# Tuning an antibody Fv against a TetR family transcriptional regulator from Pseudomonas

The target sequence: MAFDRTQQLEQALLAVIAAATKMGVSSDALCAEAVGGLMADRNWQWSLSEHKHGAADEIEEALTKYLLAGVAKSPPTYRESPLL

The starting heavy (HC) and light (LC) chains, each numbered sequentially: VH: EVQLVQSGAEVKKPGESLKISCKGSGYDITKRSIGWVRQMPGEGLEWLGIIYPKDSLVKYSPSFQGQVTISVDKSINTAYLHWSSLKASDTAMYFCARGRRYFPRDDDSDDDKVPWGQGTLVTVSS VL: EIQMTQSPSTLSASVGDRVTITCRASQSVGDYLAWYQQKPGKAPKLLIYKVSILESGVPSRFSASGSGTEFTLTISGLQPDDFATYYCQQDSIDSWAFGQGTKVEIK

The two are predicted to dock like this:
Amino acid sequence: MAFDRTQQLEQALLAVIAAATKMGVSSDALCAEAVGGLMADRNWQWSLSEHKHGAADEIEEALTKYLLAGVAKSPPTYRESPLL
Amino acid sequence: EVQLVQSGAEVKKPGESLKISCKGSGYDITKRSIGWVRQMPGEGLEWLGIIYPKDSLVKYSPSFQGQVTISVDKSINTAYLHWSSLKASDTAMYFCARGRRYFPRDDDSDDDKVPWGQGTLVTVSS
Amino acid sequence: EIQMTQSPSTLSASVGDRVTITCRASQSVGDYLAWYQQKPGKAPKLLIYKVSILESGVPSRFSASGSGTEFTLTISGLQPDDFATYYCQQDSIDSWAFGQGTKVEIK
């Protein structure tokens, strides 16, 4: 149950990054602004100082995964080859 | 202390395979990407590829795609470079290096450091 | 693929000199530009990242600047420990590229 929530939040963050890119926003610029906002202050009423480093880490991990997405791992030897 | 420790030097013949290890010490390698770089004698640095160990996502330099495999064993905190069929021209010093934190922060973390392995000399000769 | 080109390839200088090394990228690298020092038989050592930020423990005589496709490393008041080979690097999350290197030799 808690594991499902974490995977859902990661997928949501990846989807937001992907959508921003389709709208013409650089994924790097998007994430840099988000991390900058978390580090700079409490201008965002929902932002909590005790979570800013952990939240910034999640953004960086998502950006890393987004940029490396589409690099296929070697498939198992018996894996079917449908286009996904 | 954050370190990357590589396996020892190797002498190989053309056609043999190679597997170089890069063990993380003092940190969890799933936290940062690891890149692989080589340096032929008297030459500059060449990027081979990079792995994000948490998800085993790899991107290769186009110049080396199909020739090299980068992998990780998270249970022993170790990344690997595997070369399936060596040529004499693959004689080089091979390095692993940790990718830096992408967005720097003023929190005095070791995550802003970029440790390099000590290098693994591979000599390929007939 | 991004090509990084350094100039000069070799530079002769004396202790106390000001030296400048230039790095040009074939396309914009934003601020993903780092500088490394390497001595024979050793792993490269990071000097500067994000174009101009000095790594902890690097002497203040090292500085760097640039943007987009053109970047410069400067050593003000060259010291004996600075005779080495210097590399620029594009260091994006998902790909790296190195310049061919600049060897700084004693005159």

Every structure and outcome here came from computer prediction, and none was confirmed by experiment.

## 1. HC Lys59 to Ser

We began by changing HC Lys59 to Ser in CDR-H2, where the lysine lay against target Val71. The mutation was computed to be favorable, and this variant became the reference, our best design so far.

The serine only grazed target Leu68, but the pose shifted: HC Arg32 gained a salt bridge with target Asp57, and LC Ile93 reached Leu68. Removing a long, charged side chain from a hydrophobic patch may have let the Fv settle better.

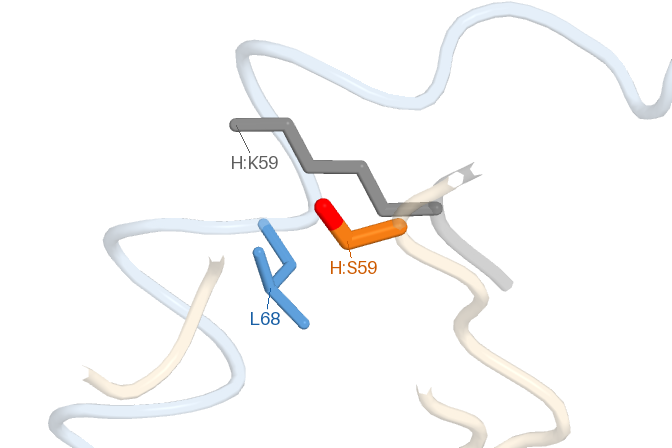
HC Lys59 to Ser near target Leu68, with the old binder laid onto the new pose, the old side chain gray, the new one orange and the target blue. Dashes in these pictures mark polar contacts in a single prediction; a bond that most other predictions lack is treated as absent in the text.

## 2. HC Arg105 to Ser and Asp107 to Asn; LC Tyr32 to Arg and Asp94 to Trp

In CDR-H3, HC Arg105 formed salt bridges with target Asp57 and Glu60 and lay along Met39, His53 and Ala56, while HC Asp107 touched His53. LC Tyr32 hydrogen-bonded to target Asp28, and LC Asp94 skimmed Leu68.

Replacing all four was computed to be strongly unfavorable. No reliable pose emerged, so we could not read new contacts. Losing the arginine's charge beside two acids was a plausible cause, though not an isolated one.

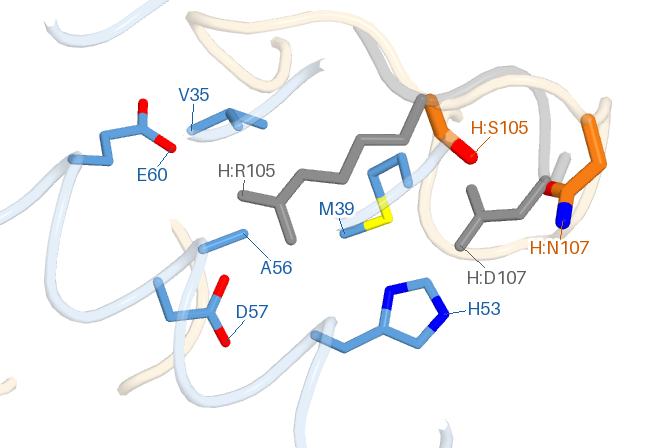
HC Arg105 to Ser and Asp107 to Asn, with target Val35, Met39, His53, Ala56, Asp57 and Glu60.

## 3. HC Ser33 to Leu and Pro104 to Val; LC Gly30 to Lys and Asp94 to Thr

Of these residues, only LC Asp94 had a steady contact, a faint one with target Leu68. The combination was computed to be favorable, and all four mutations entered the reference.

In a shifted pose, HC Leu33 packed against target Thr64, HC Val104 brushed Val35 and Met39, and LC Lys30 paired with Asp28. LC Thr94 nestled against target Leu67, Leu68 and Val71, a greasy surface that probably suited threonine better than a carboxylate. The credit belonged to the group.

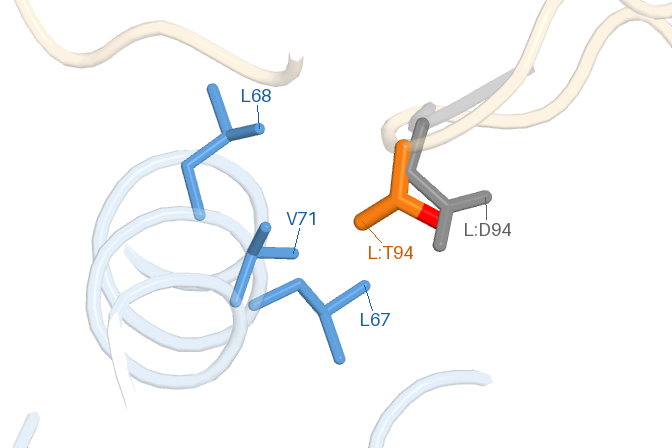
LC Asp94 to Thr, with target Leu67, Leu68 and Val71.

## 4. HC Leu33 to Trp and Val58 to Ile

What about larger side chains? HC Leu33 rested on target Thr64, and HC Val58 just reached Val71. Enlarging both was computed to be very unfavorable, and the reference stood.

The tryptophan covered Thr64 and Leu68, and the isoleucine grazed Leu68. However, HC Tyr52 lost target Lys65 and Leu68, and LC Thr94 lost Leu67. The rigid indole may have crowded out its neighbors.

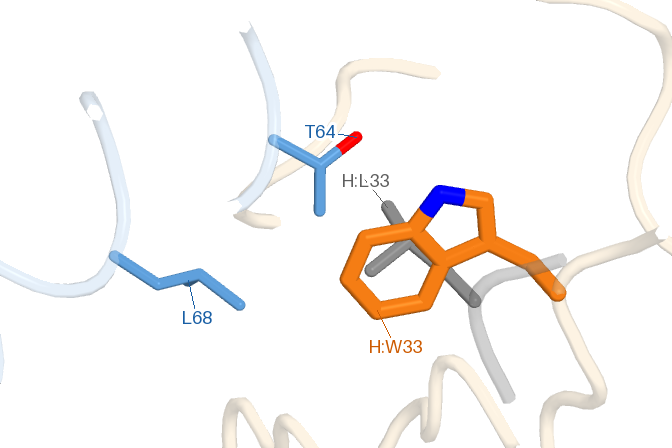
HC Leu33 to Trp, with target Thr64 and Leu68.

## 5. HC Tyr52 to Leu

HC Tyr52, in CDR-H2, lay across target Thr64, Lys65 and Leu68. Leucine there was computed to be neutral and was not kept. It touched the same residues, which suggested that nonpolar coverage mattered more than the tyrosine's hydroxyl.

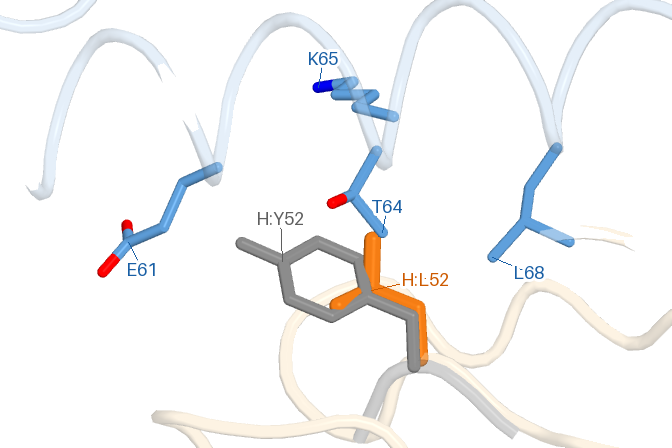
HC Tyr52 to Leu, with target Glu61, Thr64, Lys65 and Leu68.

## 6. HC Leu57 to Phe, Ser59 to Gly, Tyr102 to Gly and Phe103 to Arg

HC Leu57 packed against target Lys65 and Leu68, and HC Ser59 skimmed Leu68 and Val71. HC Tyr102 and Phe103 both contacted target Glu60 and Leu63, with backbone hydrogen bonds to Glu60. The phenylalanine also reached Cys31, Ala32 and Val35.

This variant was computed to be highly unfavorable, and it yielded no trustworthy pose. Stripping away one ring and putting a charge into the other's largely hydrophobic site could explain that, although the CDR-H2 mutations may have contributed.

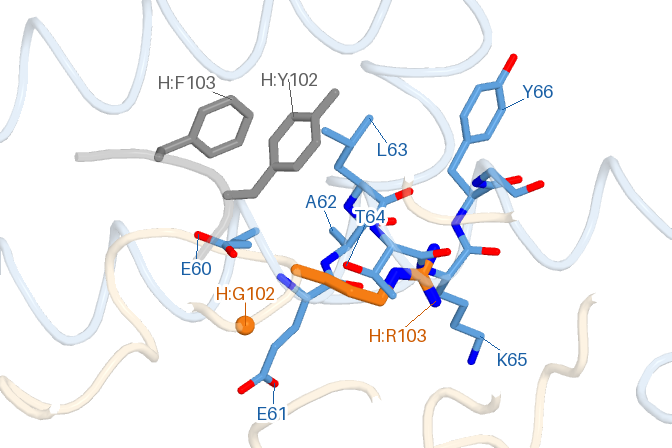
HC Phe103 to Arg and Tyr102 to Gly, laid onto the reference's pose beside target Glu60 through Leu67.

## 7. HC Tyr52 to Leu and Val104 to Asp; LC Lys30 to Ser and Glu55 to Gln

HC Tyr52 still covered target Thr64, Lys65 and Leu68, and HC Val104 brushed Val35 and Met39. LC Lys30 paired with target Asp28, while LC Glu55 had no steady partner. The set was computed to make little difference, so the reference stayed.

The pose moved, yet HC Leu52 and Asp104 kept their predecessors' contacts. LC Ser30 and Gln55 held none. The salt bridge from LC Lys30 therefore looked dispensable, at least in this company.

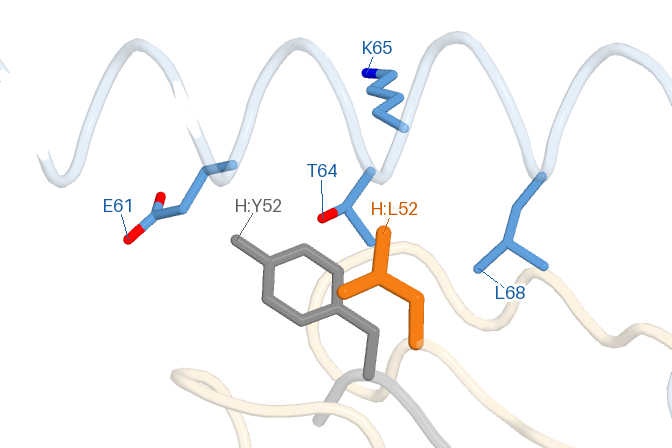
HC Tyr52 to Leu in this combination, with target Glu61, Thr64, Lys65 and Leu68.

## 8. HC Lys31 to Asp; LC Tyr32 to Phe

Here we had two polar contacts: a salt bridge from HC Lys31 to target Glu61, and a hydrogen bond from LC Tyr32 to target Asp28. The pair of mutations was computed to be unfavorable and was dropped.

HC Asp31 found no partner, and LC Phe32, lacking the hydroxyl, hardly touched Asp28. Each mutation took a partner away from a target acid, so either could have been responsible.

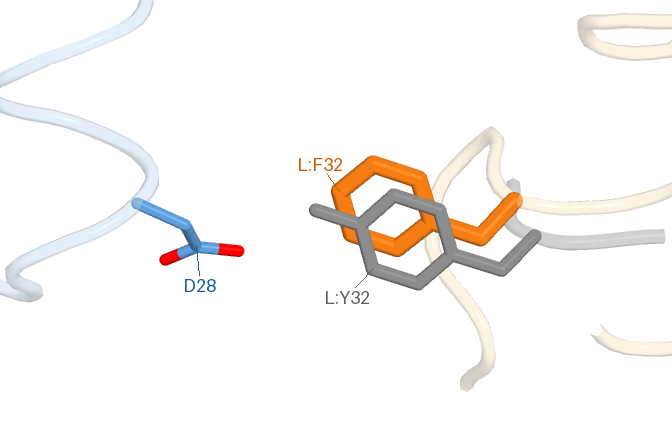
LC Tyr32 to Phe, with target Asp28.

## 9. HC Tyr52 to Trp and Gly99 to Pro

We returned to HC Tyr52, over target Thr64, Lys65 and Leu68, along with HC Gly99, which had no steady contact. These mutations were computed to be favorable, giving us a new reference with both.

The tryptophan kept the tyrosine's contacts and extended to target Glu61, so its broader ring probably covered more of the helix. The proline stayed clear of the target but might have stiffened CDR-H3. We could not separate their effects.

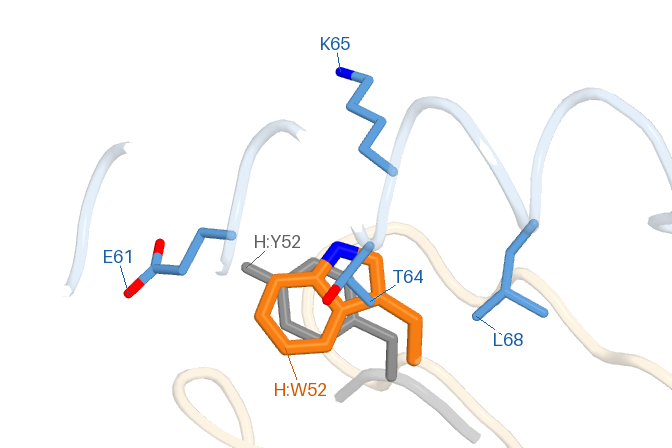
HC Tyr52 to Trp, with target Glu61, Thr64, Lys65 and Leu68.

## 10. HC Lys113 to Thr

HC Lys113, in CDR-H3, made no lasting contact with the target. The swap was computed to be neutral, leaving the reference in place. Threonine made no contact either, and although HC Asp106 lost its hydrogen bond to target His53, that carried no evident cost.

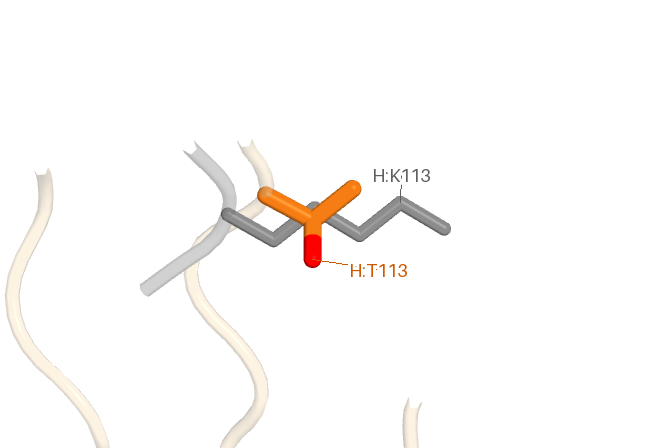
HC Lys113 to Thr, with no target residue close enough to draw.

## 11. HC Lys31 to Ile, Ser59 to Asp and Arg105 to Lys; LC Thr94 to Met

By now HC Lys31 only grazed target Glu61, and HC Ser59 skimmed Leu68 and Val71. HC Arg105 bridged target Asp57 and Glu60, and LC Thr94 sat on Leu67, Leu68 and Val71. Together the mutations were computed to be strongly unfavorable.

New contacts did appear: HC Ile31 with target Glu61, HC Asp59 with Arg79, and LC Met94 with Pro82. But Met94 let go of Leu68, and HC Lys105 bridged only Asp57. HC Asp106 lost target Met39, Lys52 and His53, while HC Asp111 came near the like-charged Asp57. Disruption around CDR-H3 probably outweighed the gains.

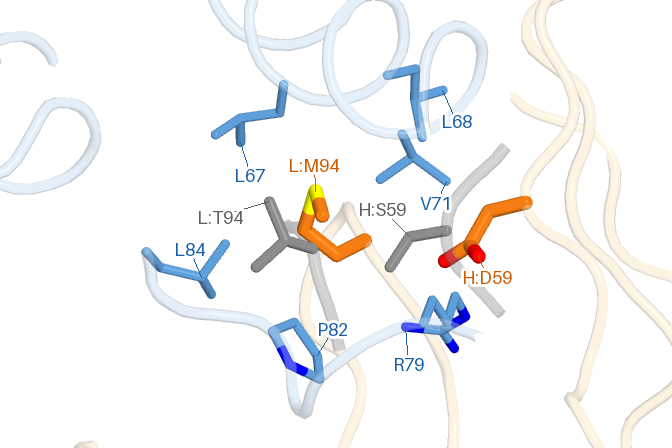
LC Thr94 to Met and HC Ser59 to Asp, with target Leu67, Leu68, Val71, Arg79, Pro82 and Leu84.

## 12. HC Ile50 to Val, Leu57 to Phe, Ser59 to Thr and Phe103 to Met

HC Ile50 and Ser59 lightly touched target Leu68, and HC Leu57 packed against Lys65, Leu68 and Ala69. HC Phe103 occupied its site among target Cys31, Ala32, Val35 and Leu63. Conservative as the changes looked, they were computed to be very unfavorable.

The pose shifted. HC Met103 missed Leu63, HC Phe57 traded Lys65 and Ala69 for Ala72, HC Val50 lost contact, and HC Thr59 behaved like the serine. Shape apparently mattered as well as hydrophobicity, though no single mutation could be blamed.

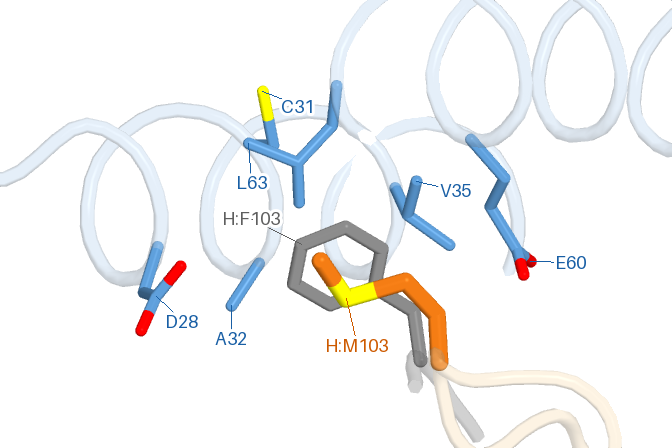
HC Phe103 to Met, with target Asp28, Cys31, Ala32, Val35, Glu60 and Leu63.

## 13. HC Leu33 to Arg; LC Lys30 to Arg

HC Leu33 rested on target Thr64, and LC Lys30 paired with Asp28. Arginine at both positions was computed to be about neutral and was not adopted.

HC Arg33 still packed against Thr64, perhaps through its flexible hydrocarbon stem. LC Arg30 lost the salt bridge, but HC Tyr102 gained a hydrogen bond to Asp28, which may have compensated.

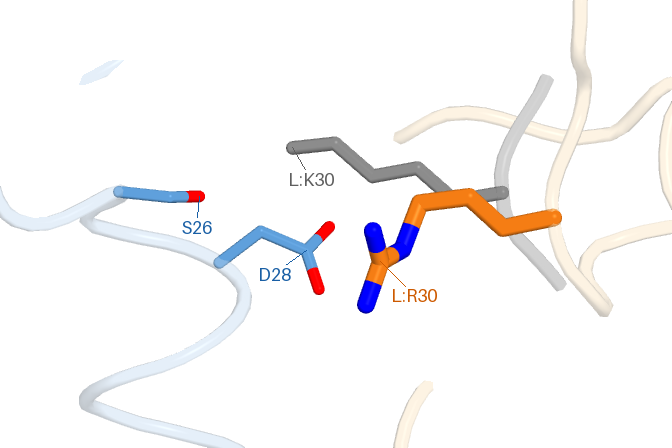
LC Lys30 to Arg, with target Ser26 and Asp28.

## 14. LC Asp31 to Asn

LC Asp31, in CDR-L1, had no steady target contact. Removing its charge was computed to have essentially no effect, and the reference was retained. Asparagine found no partner either, consistent with a position outside the interface.

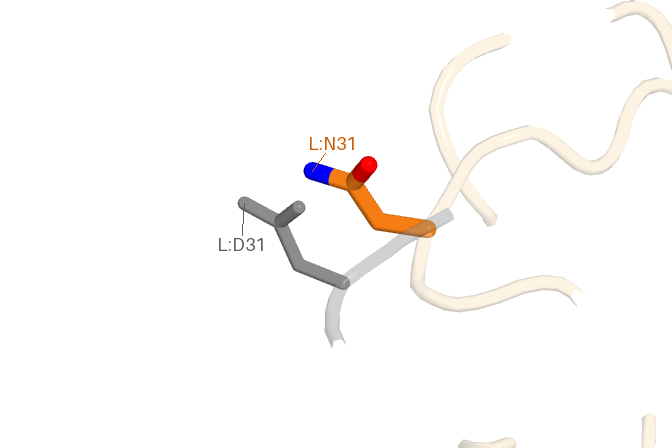
LC Asp31 to Asn, with no target residue near enough to show.

## 15. HC Leu33 to Pro and Trp52 to Asp

Both of these residues packed against target Thr64, and HC Trp52 also spanned Glu61, Lys65 and Leu68. The variant was computed to be unfavorable, so we set it aside.

The proline scarcely reached Thr64, and the aspartate only brushed Lys65 and Leu68. HC Asp106 lost its contacts as well. The likely problem was reduced nonpolar coverage of the helix.

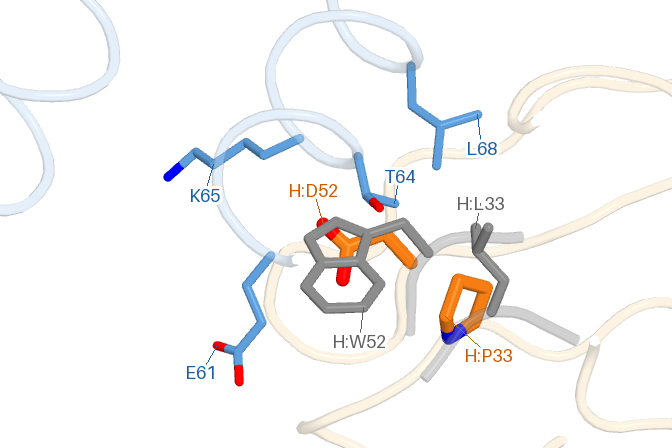
HC Trp52 to Asp and Leu33 to Pro, with target Glu61, Thr64, Lys65 and Leu68.

## 16. HC Leu33 to Thr, Ile50 to Met and Arg101 to Tyr; LC Tyr32 to Gln

HC Leu33 sat on target Thr64, and HC Ile50 grazed Leu68. HC Arg101 formed a salt bridge with target Asp57, and LC Tyr32 hydrogen-bonded to Asp28. This combination was computed to be unfavorable, and the reference held.

HC Tyr101 hydrogen-bonded to Asp57 and lay against Glu60, but offered no charge. HC Thr33 and LC Gln32 made only faint contacts, and HC Met50 made none. HC Phe103 lost its backbone bond to Glu60, and LC Lys30 its salt bridge. Several modest losses probably added up.

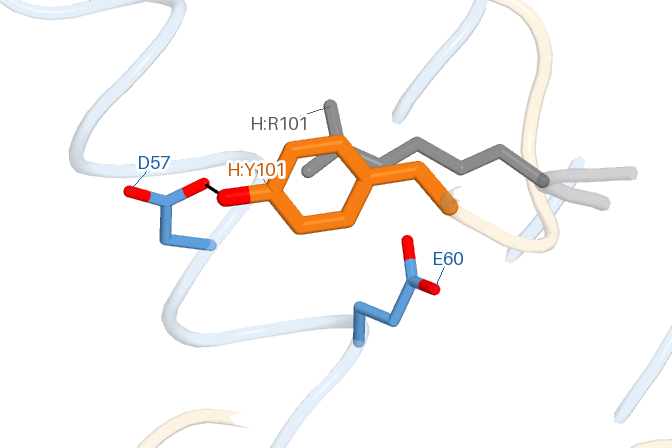
HC Arg101 to Tyr, with target Asp57 and Glu60.

## What the predictions favored

The best design was variant 9, computed to be far more favorable than the start, with a confidently predicted interface. It carried HC Leu33, Trp52, Ser59, Pro99 and Val104, with LC Lys30 and Thr94.

Its sequence: VH: EVQLVQSGAEVKKPGESLKISCKGSGYDITKRLIGWVRQMPGEGLEWLGIIWPKDSLVSYSPSFQGQVTISVDKSINTAYLHWSSLKASDTAMYFCARPRRYFVRDDDSDDDKVPWGQGTLVTVSS VL: EIQMTQSPSTLSASVGDRVTITCRASQSVKDYLAWYQQKPGKAPKLLIYKVSILESGVPSRFSASGSGTEFTLTISGLQPDDFATYYCQQDSITSWAFGQGTKVEIK

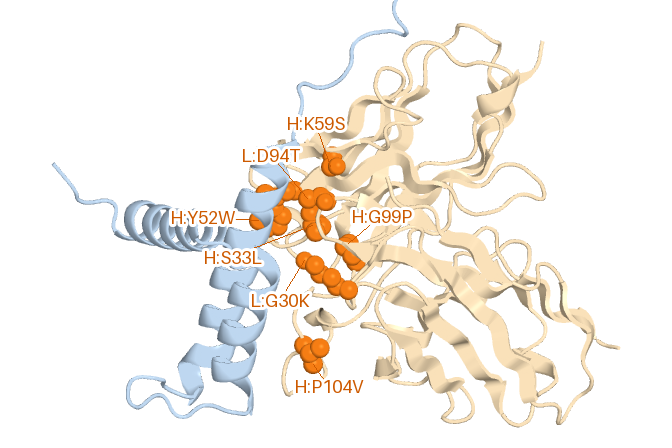
The final complex, with the target pale blue, the binder pale orange and the side chains that differ from the start as orange spheres.

So what did this target want? Along its helix from Glu61 to Val71, the predictions favored nonpolar coverage: a broad ring at HC 52, leucines at HC 33 and 57, isoleucine at LC 93, and small, uncharged residues at HC 59 and LC 94. In CDR-H3, they favored HC Tyr102 against target Leu63, and HC Phe103 between that leucine and Cys31, Ala32 and Val35.

The target's acids were matched by HC Arg101 and Arg105 at Asp57, Arg105 also at Glu60, HC Lys54 at Glu10 and Glu61, and the hydroxyl of LC Tyr32 at Asp28. HC Asp55 and Asp106 paired with target Lys65 and Lys52, respectively. LC 30 and 31 and HC 104 and 113 appeared tolerant.

The predictions argued against replacing the CDR-H3 rings or arginines, putting rigid bulk at HC 33, or placing a small acid at HC 52. Those warnings came from combined mutations and remained inferences, but they pointed the same way: a new contact seldom paid for disturbing established ones.